Editing a minibinder against a bacterial VOC domain-containing protein

The starting design is a helical minibinder of 87 residues that lays its first two helices against loops and strands of its target, a bacterial VOC domain-containing protein. Nothing here was measured: every structure and outcome is a computed prediction.

Target sequence: MPLSDFEVRASIAVSDIQRAVAFYEGILGLPALQSGPSATIADGSRIYGSGGKPALNVYQSSTAGQSSATLATWYVDDIDAVVDELTAAGVTFARYDDLVHDVKGITARAGGGRIAWFQDPDGNTFAVEADI

Starting design: SLKYIFAGQRLLRRHVEANPQDEELLKLKAEFRDSYEEAKEDPEKLKQANEVAAKYAKDFKAAKDNLELAKATLKKLIAEIKAVLAQ

The two are predicted to dock like this:
Amino acid sequence: MPLSDFEVRASIAVSDIQRAVAFYEGILGLPALQSGPSATIADGSRIYGSGGKPALNVYQSSTAGQSSATLATWYVDDIDAVVDELTAAGVTFARYDDLVHDVKGITARAGGGRIAWFQDPDGNTFAVEADI
Amino acid sequence: SLKYIFAGQRLLRRHVEANPQDEELLKLKAEFRDSYEEAKEDPEKLKQANEVAAKYAKDFKAAKDNLELAKATLKKLIAEIKAVLAQ
Repeated sequence: MPLSDFEVRASIAVSDIQRAVAFYEGILGLPALQSGPSATIADGSRIYGSGGKPALNVYQSSTAGQSSATLATWYVDDIDAVVDELTAAGVTFARYDDLVHDVKGITARAGGGRIAWFQDPDGNTFAVEADI
Repeated sequence: SLKYIFAGQRLLRRHVEANPQDEELLKLKAEFRDSYEEAKEDPEKLKQANEVAAKYAKDFKAAKDNLELAKATLKKLIAEIKAVLAQ
């Protein structure tokens, strides 16, 4: 059976699972999912849903924050509204010197569409992106 | 709320992702993007564009897995949005 038949999740290393709960649940508003019969927070890990499916496996690890690469991207409908809501919730959208950002931090892409980046407390980078 | 404009965009994205080399879909993608960018400059026209899109709500659902219906629906939607912008 091909791998493409199966769902995938991003695995995100964080240095402090309680701080991550405050960010992913409290600021981003992602629903925490039950991970079977065992408690997940006691294991230093948490599964978050997005788009109606499990999306992120967040786990505590001493290797947290070692990459500046974008780890996952949310494709949203109204990027202006989503960026406004996240900013109001406490997210700071990143600005890069070699890109043109609007006042909210959104960059227009060369092939069309718009994108904005943010980091979690460990420097893990994420994006929100829209076709329009 | 721009609920119906974004429902049309989701239908378009779904079919573009399934048919990434379909030139007609790529043209519709560019036209939809350009029309939306123009509409953003005029809140009343943007509201009217969303009202126009609402007429296609059932068609968006029916076209989810039907490429030819999706193309026909999106062509009509884009044409009506452009007509709103031309007023």

On binder helix 1, F6 rests against target D77, D78 and I132, while Q9 hydrogen-bonds to target D131 and touches target I132. Binder R10 and R13 form salt bridges with target D77 and D131, respectively. On helix 2, R33 lies against target G112 and I132, Y36 also meets target I132, and K40 pairs with target D80 near the positive charge of target R114.

1. What happens with F6->I and R10->M, both in helix 1? The mutant scores below the starting design, and the prediction cannot place it reliably. Isoleucine lacks the broad ring that covered target D77, D78 and I132, and methionine cannot keep the salt bridge to target D77. Either loss could be responsible.

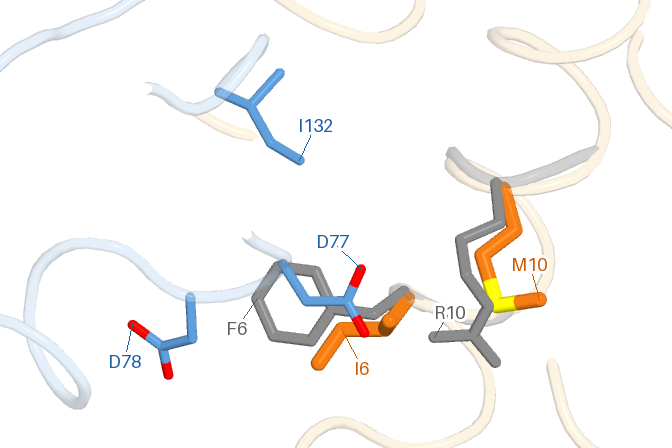
F6->I and R10->M are laid onto the earlier pose, with old side chains in gray, new ones in orange, and target D77, D78 and I132 in blue. The close-ups each come from a single predicted structure, whose polar contacts are dashed; the text goes by what most predictions agree on, which may be fewer bonds.

2. How about G8->A in helix 1 with E37->K in helix 2? This mutant outperforms the start in silico, and both edits carry forward. Neither new side chain holds a steady contact, whereas E37 grazed target R114 and I132. Binder Q9, however, trades its hydrogen bond to target D131 for bonds to the backbone of target D77, D131 and I132. Alanine may steady the helix beside Q9, but the two edits cannot be separated.

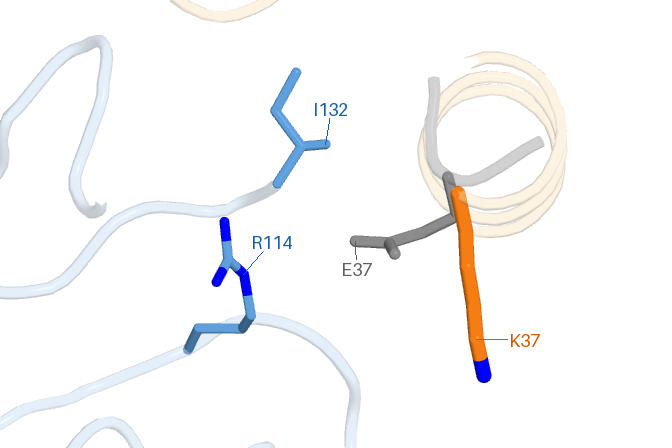
E37->K is shown with target R114 and I132.

3. What do F6->R and Q9->F do to helix 1? The mutant scores far below the best design so far and has no dependable placement. Phenylalanine cannot make the hydrogen bonds that glutamine offered the target backbone, and arginine puts a flexible, charged chain where a ring met target I132. Both changes may hurt.

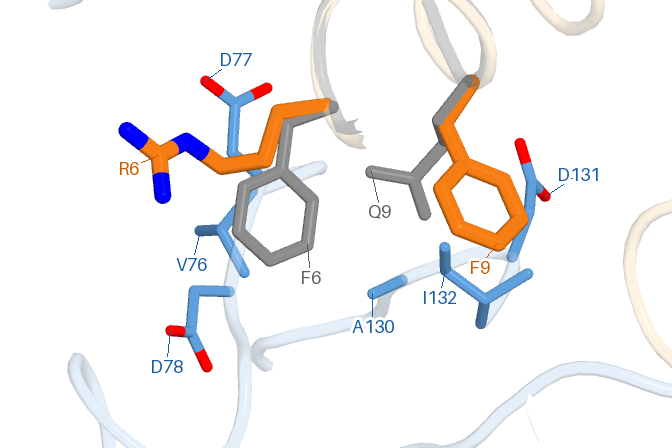
F6->R and Q9->F are overlaid on the earlier pose beside target D77, D78, D131 and I132.

4. How does F6->K fare alongside Y36->F? It underperforms heavily in silico, leaving its position uncertain. Binder position 36 keeps a ring of the kind that met target I132, so suspicion falls more on position 6. Lysine might seem suited to target D77 and D78, but it probably cannot replace the packing of F6.

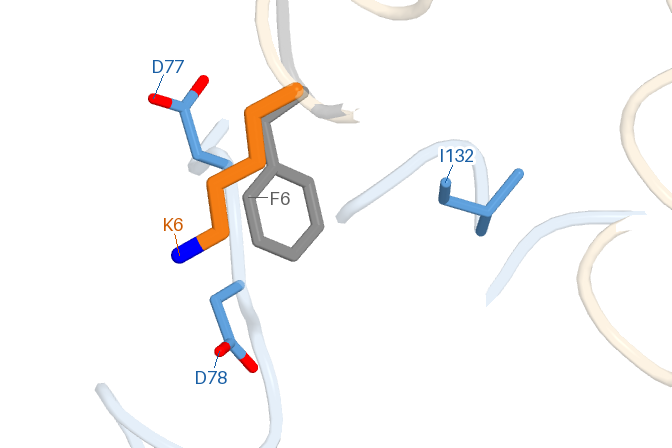
F6->K is set on the earlier pose near target D77, D78 and I132.

5. What follows from A30->L and K37->I in helix 2? The mutant scores far above the best design so far and takes its place, keeping both edits. Neither old residue had a lasting contact. Now I37 leans on target R114, and L30 brushes the target loop of A110, G111 and G112. Elsewhere, binder R13 settles against target D131, binder K29 meets target G112, and binder R33 hydrogen-bonds to the backbone of target R109. Isoleucine plausibly suits the hydrocarbon stem of an arginine better than a like-charged lysine does, though leucine may share the credit.

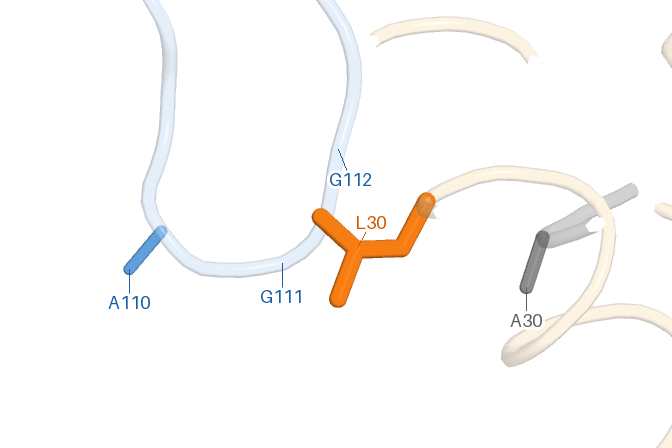
A30->L appears beside target A110, G111 and G112.

6. Where does F6->R with Q9->I land? Far below the best design so far, with no trustworthy pose. Isoleucine is nonpolar like target I132, but its side chain cannot bond to the backbone of target D77, D131 and I132 as Q9 did. Losing the F6 ring may add to the cost.

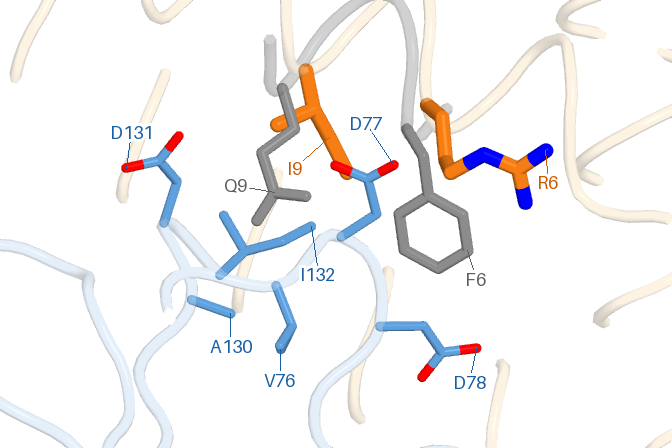
F6->R and Q9->I are shown with target D77, D78, D131 and I132.

7. And if F6->R comes with K29->N? This mutant also underperforms by a wide margin in silico and cannot be placed with confidence. The shorter asparagine may not reach target G112 as K29 did, but that effect is entangled with the removal of F6.

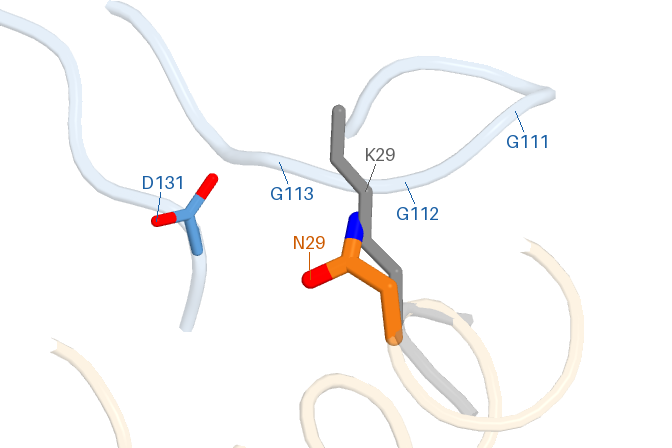
K29->N is laid onto the earlier pose near target G111, G112, G113 and D131.

8. What comes of Q9->F in helix 1 and L30->E in helix 2? The mutant scores far below the best design so far. F9 touches target I132 but makes none of glutamine's hydrogen bonds, and E30 gives up leucine's light touch on the target's glycine loop. The binder shifts, taking its F6 and F32 off target I132 and its K29 off target G112. This suggests that Q9 helps position its neighbours.

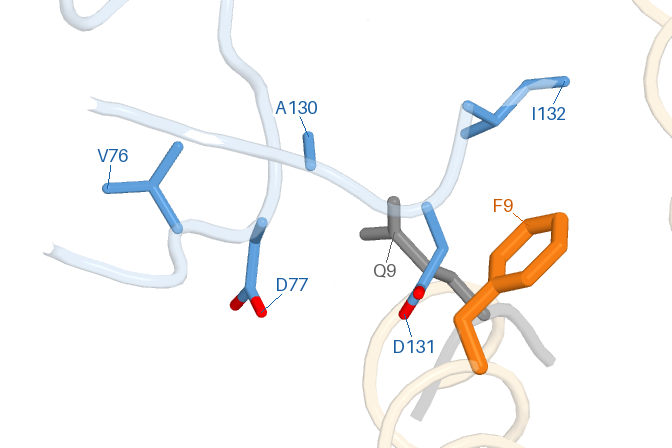
Q9->F is drawn among target V76, D77, A130, D131 and I132.

9. How does Q9->F do with K29->R instead? It greatly underperforms in silico. F9 lies against target D131 and I132 without hydrogen bonds, and R29 only skims target G111, where K29 rested on target G112. The pose moves, and binder F6 and F32 again leave target I132. Binder I37 reaches that residue, and binder R33 swaps its backbone bond at target R109 for bonds at target G111 and D131, apparently too little to compensate.

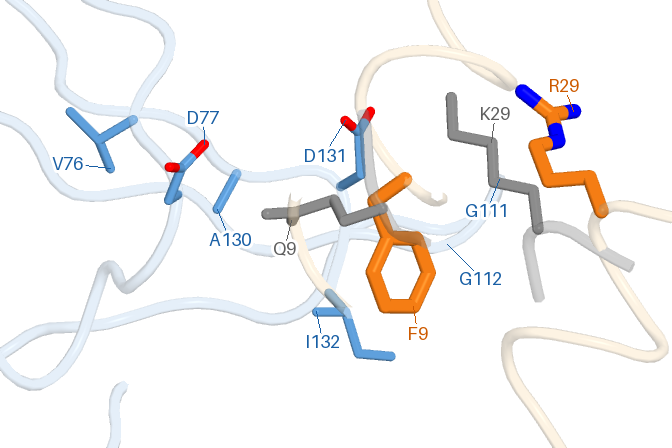
Q9->F and K29->R appear with target D77, G111, G112, D131 and I132.

10. What about the neighbouring edits F6->R and A7->K? The mutant falls far below the best design so far, with no settled pose. A7 had no regular partner on the target, so the lost ring is the likelier cause. Extra positive charge near target D77 and D78 seems a poor substitute.

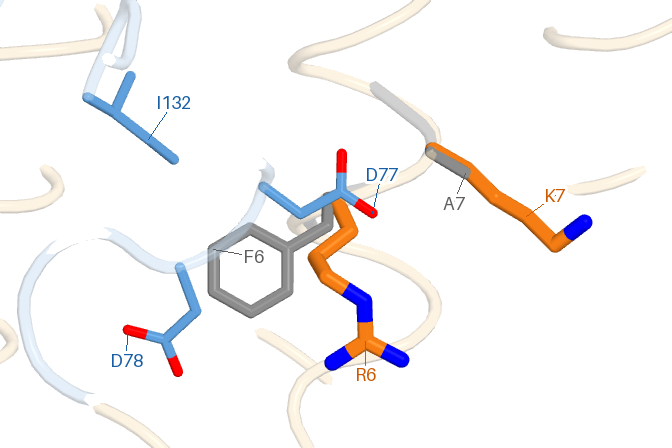
F6->R and A7->K are overlaid on the earlier pose by target D77, D78 and I132.

11. What if helix 1 takes Q9->K and R13->Y? In silico the mutant underperforms severely, and its placement is unclear. Lysine can donate hydrogen bonds but, unlike glutamine, cannot accept them. Tyrosine lacks the charge that paired R13 with target D131, and it may also miss that arginine's bond to the backbone of target V76.

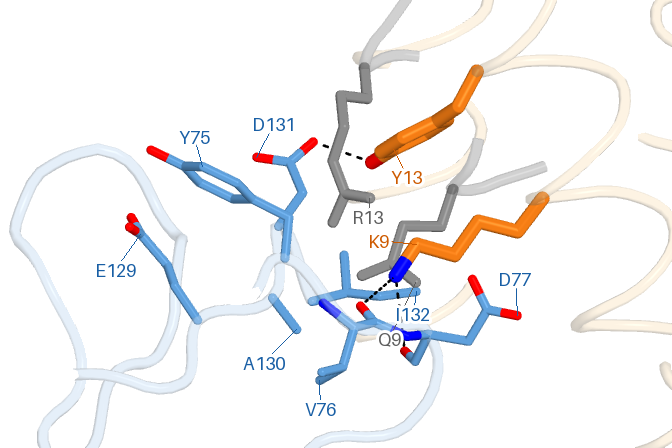
Q9->K and R13->Y are shown with target Y75, V76, D77, D131 and I132.

12. What is the effect of A62->E in helix 3 and N66->D in a binder loop? The mutant scores about level with the best design so far, and the edits are not kept. Neither position engages the target steadily before or after, which probably explains why the added charges matter so little.

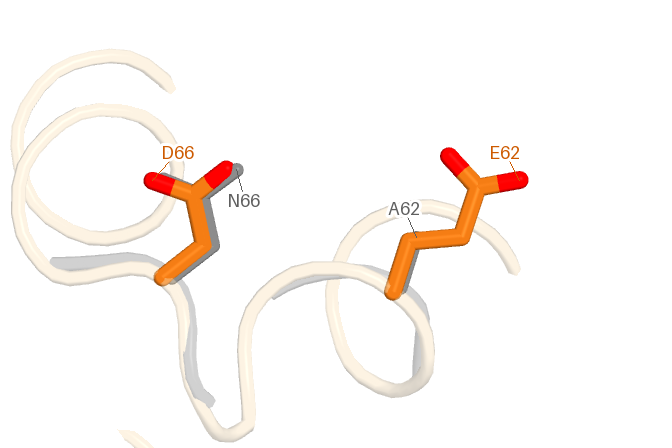
A62->E and N66->D are shown, with no target residue near enough to draw.

13. How do R13->A and F32->R play out? They put the mutant far below the best design so far, without a reliable pose. Alanine removes the salt bridge to target D131 and the bond to the backbone of target V76. Arginine brings a charge where F32 offered target I132 a nonpolar face. Either could account for the drop.

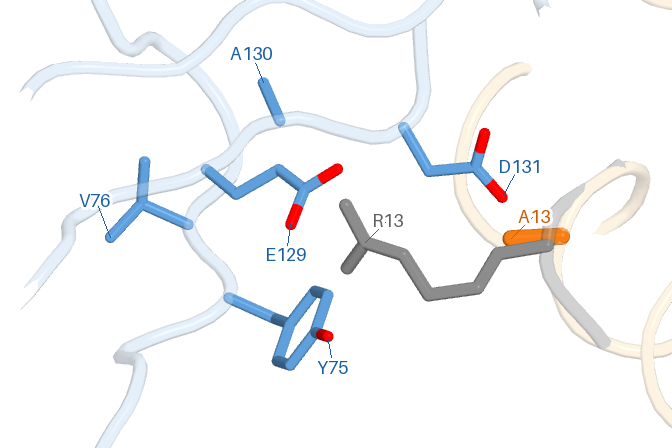
R13->A appears beside target Y75, V76, E129, A130 and D131.

14. What does F6->M with L30->Y give? The mutant underperforms sharply in silico, and no clear arrangement emerges. Methionine is hydrophobic but lacks the flat, rigid surface of F6, while tyrosine may be too bulky beside target A110, G111 and G112. Without a pose, both explanations remain guesses.

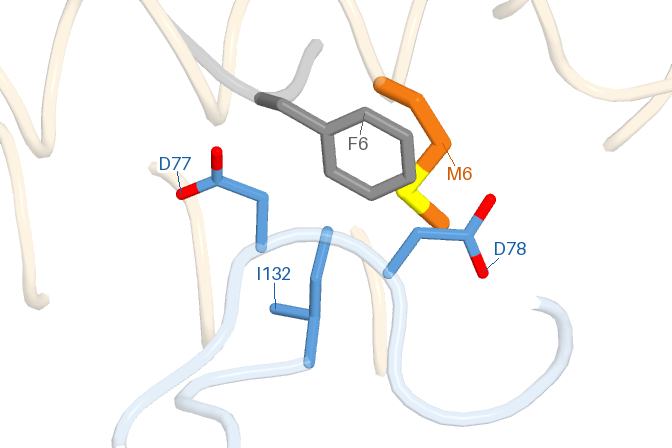
F6->M is drawn with target D77, D78 and I132.

15. Where do I5->Y in helix 1 and K29->A in helix 2 leave the binder? Far below the best design so far, with its position in doubt. I5 only grazed target I132, and a tyrosine there might crowd it. Alanine is probably too short to keep the contact of K29 with target G112.

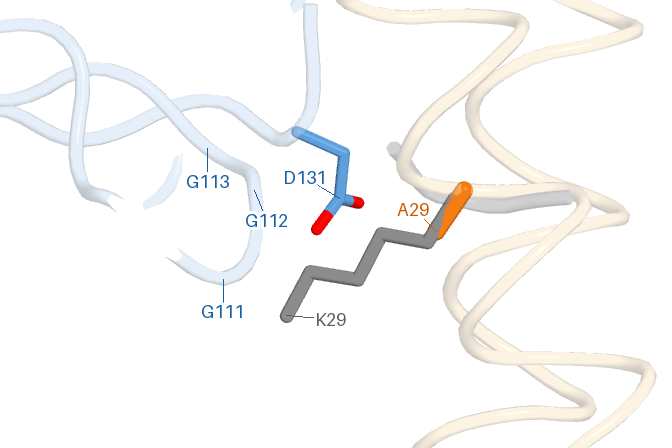
K29->A is set on the earlier pose near target G111, G112, G113 and D131.

16. What happens when Q9->F is paired with A72->E in helix 4? The mutant greatly underperforms in silico. F9 keeps only the contact with target I132, and the binder shifts. Although its I37 gains target I132, its F6 and F32 lose that residue and its K29 leaves target G112. Binder position 72 has no steady contact in either form, so this points strongly to the missing hydrogen bonds of Q9.

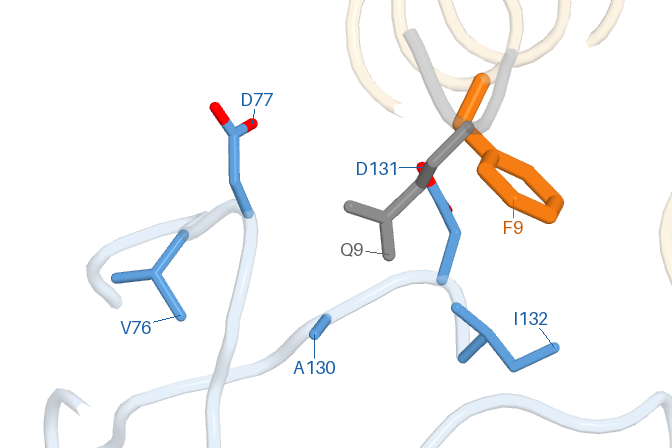
Q9->F is shown beside target V76, D77, A130, D131 and I132.

17. How do F6->R and Q9->F fare now that the binder carries L30 and I37? The mutant scores far below the best design so far and again has no convincing pose. The added helix 2 contacts apparently cannot make up for losing both the ring at position 6 and the amide at position 9.

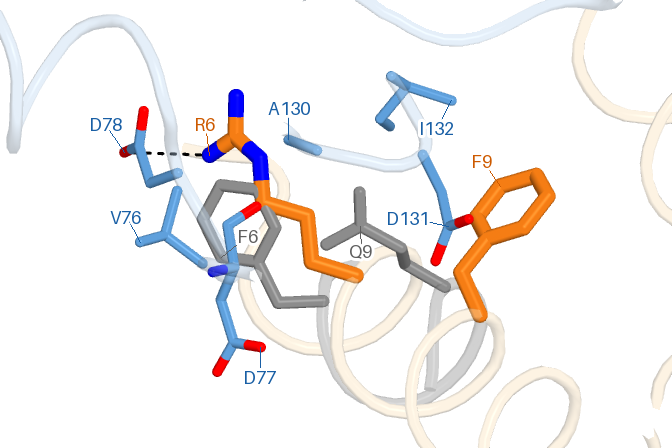
F6->R and Q9->F appear among target V76, D77, D78, D131 and I132.

18. What results from F6->Y with Y36->T? In silico, the mutant underperforms by a large margin. Y6 keeps the contacts of F6 and adds a hydrogen bond to target D78, T36 still touches target I132, and binder K40 gains a bond to that residue's backbone. However, binder R33 loses its hold on target G113 and R114, perhaps because the smaller threonine changes how helix 2 sits.

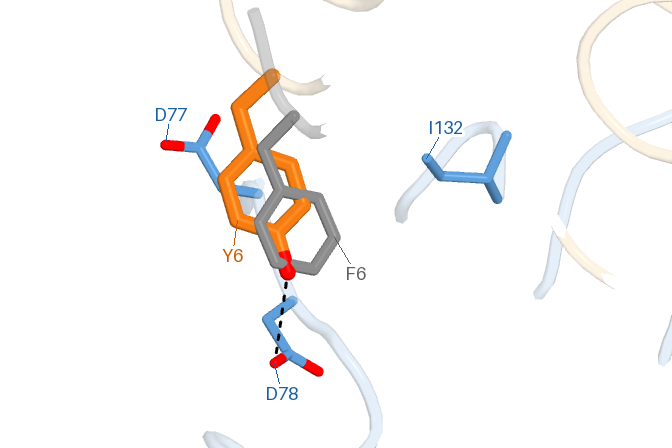
F6->Y is drawn beside target D77, D78 and I132.

19. And F6->Y with F32->Y? This mutant scores far below the best design so far. Both rings keep their contacts, Y6 again bonds to target D78, and binder K40 stops packing against target D80. The contacts hardly explain so large a drop. Burying hydroxyl groups may be costly, but neither edit is tested alone.

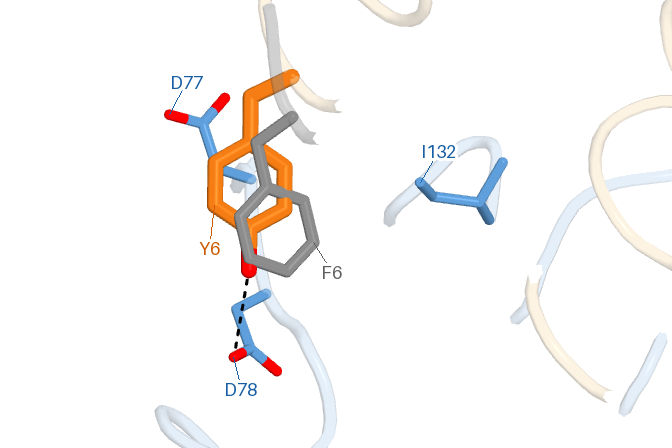
F6->Y is shown with target D77, D78 and I132.

The best design overall is mutant 5, which carries G8->A, A30->L and E37->I (by way of lysine). It scores far above the start, and its interface is predicted with confidence.

Final design: SLKYIFAAQRLLRRHVEANPQDEELLKLKLEFRDSYIEAKEDPEKLKQANEVAAKYAKDFKAAKDNLELAKATLKKLIAEIKAVLAQ

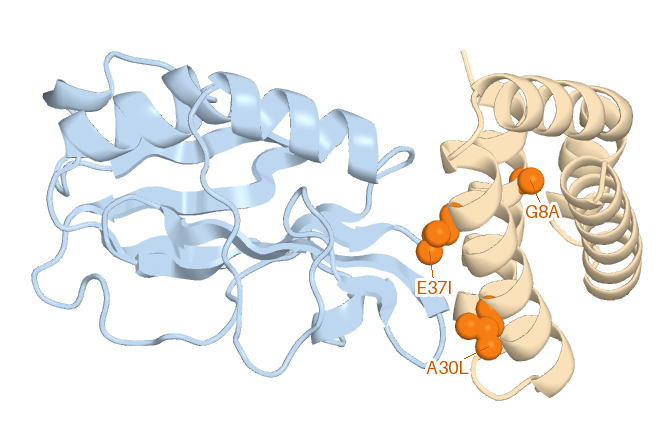
The whole final complex shows the target in pale blue and the binder in pale orange, with side chains that differ from the start as orange spheres.

So what does this target want from a binder? The predictions favor aromatic rings around target I132, supplied by binder F6, F32 and Y36, and a glutamine at position 9 that bonds to the backbone of target D77, D131 and I132. Around this centre, binder R10, R13 and K40 pair with target D77, D131 and D80, respectively, while binder K29 and R33 lie along the target's glycine-rich stretch. On helix 2, the predictions favor nonpolar L30 and I37 together, facing that stretch and target R114.

They disfavor trading F6 for a positive charge despite the acids nearby, and even the mutants with tyrosine there score far lower. They also disfavor giving up the amide of Q9 or the arginine at position 13. Because the edits all come in pairs, these preferences are inferences, best supported at binder positions 6 and 9.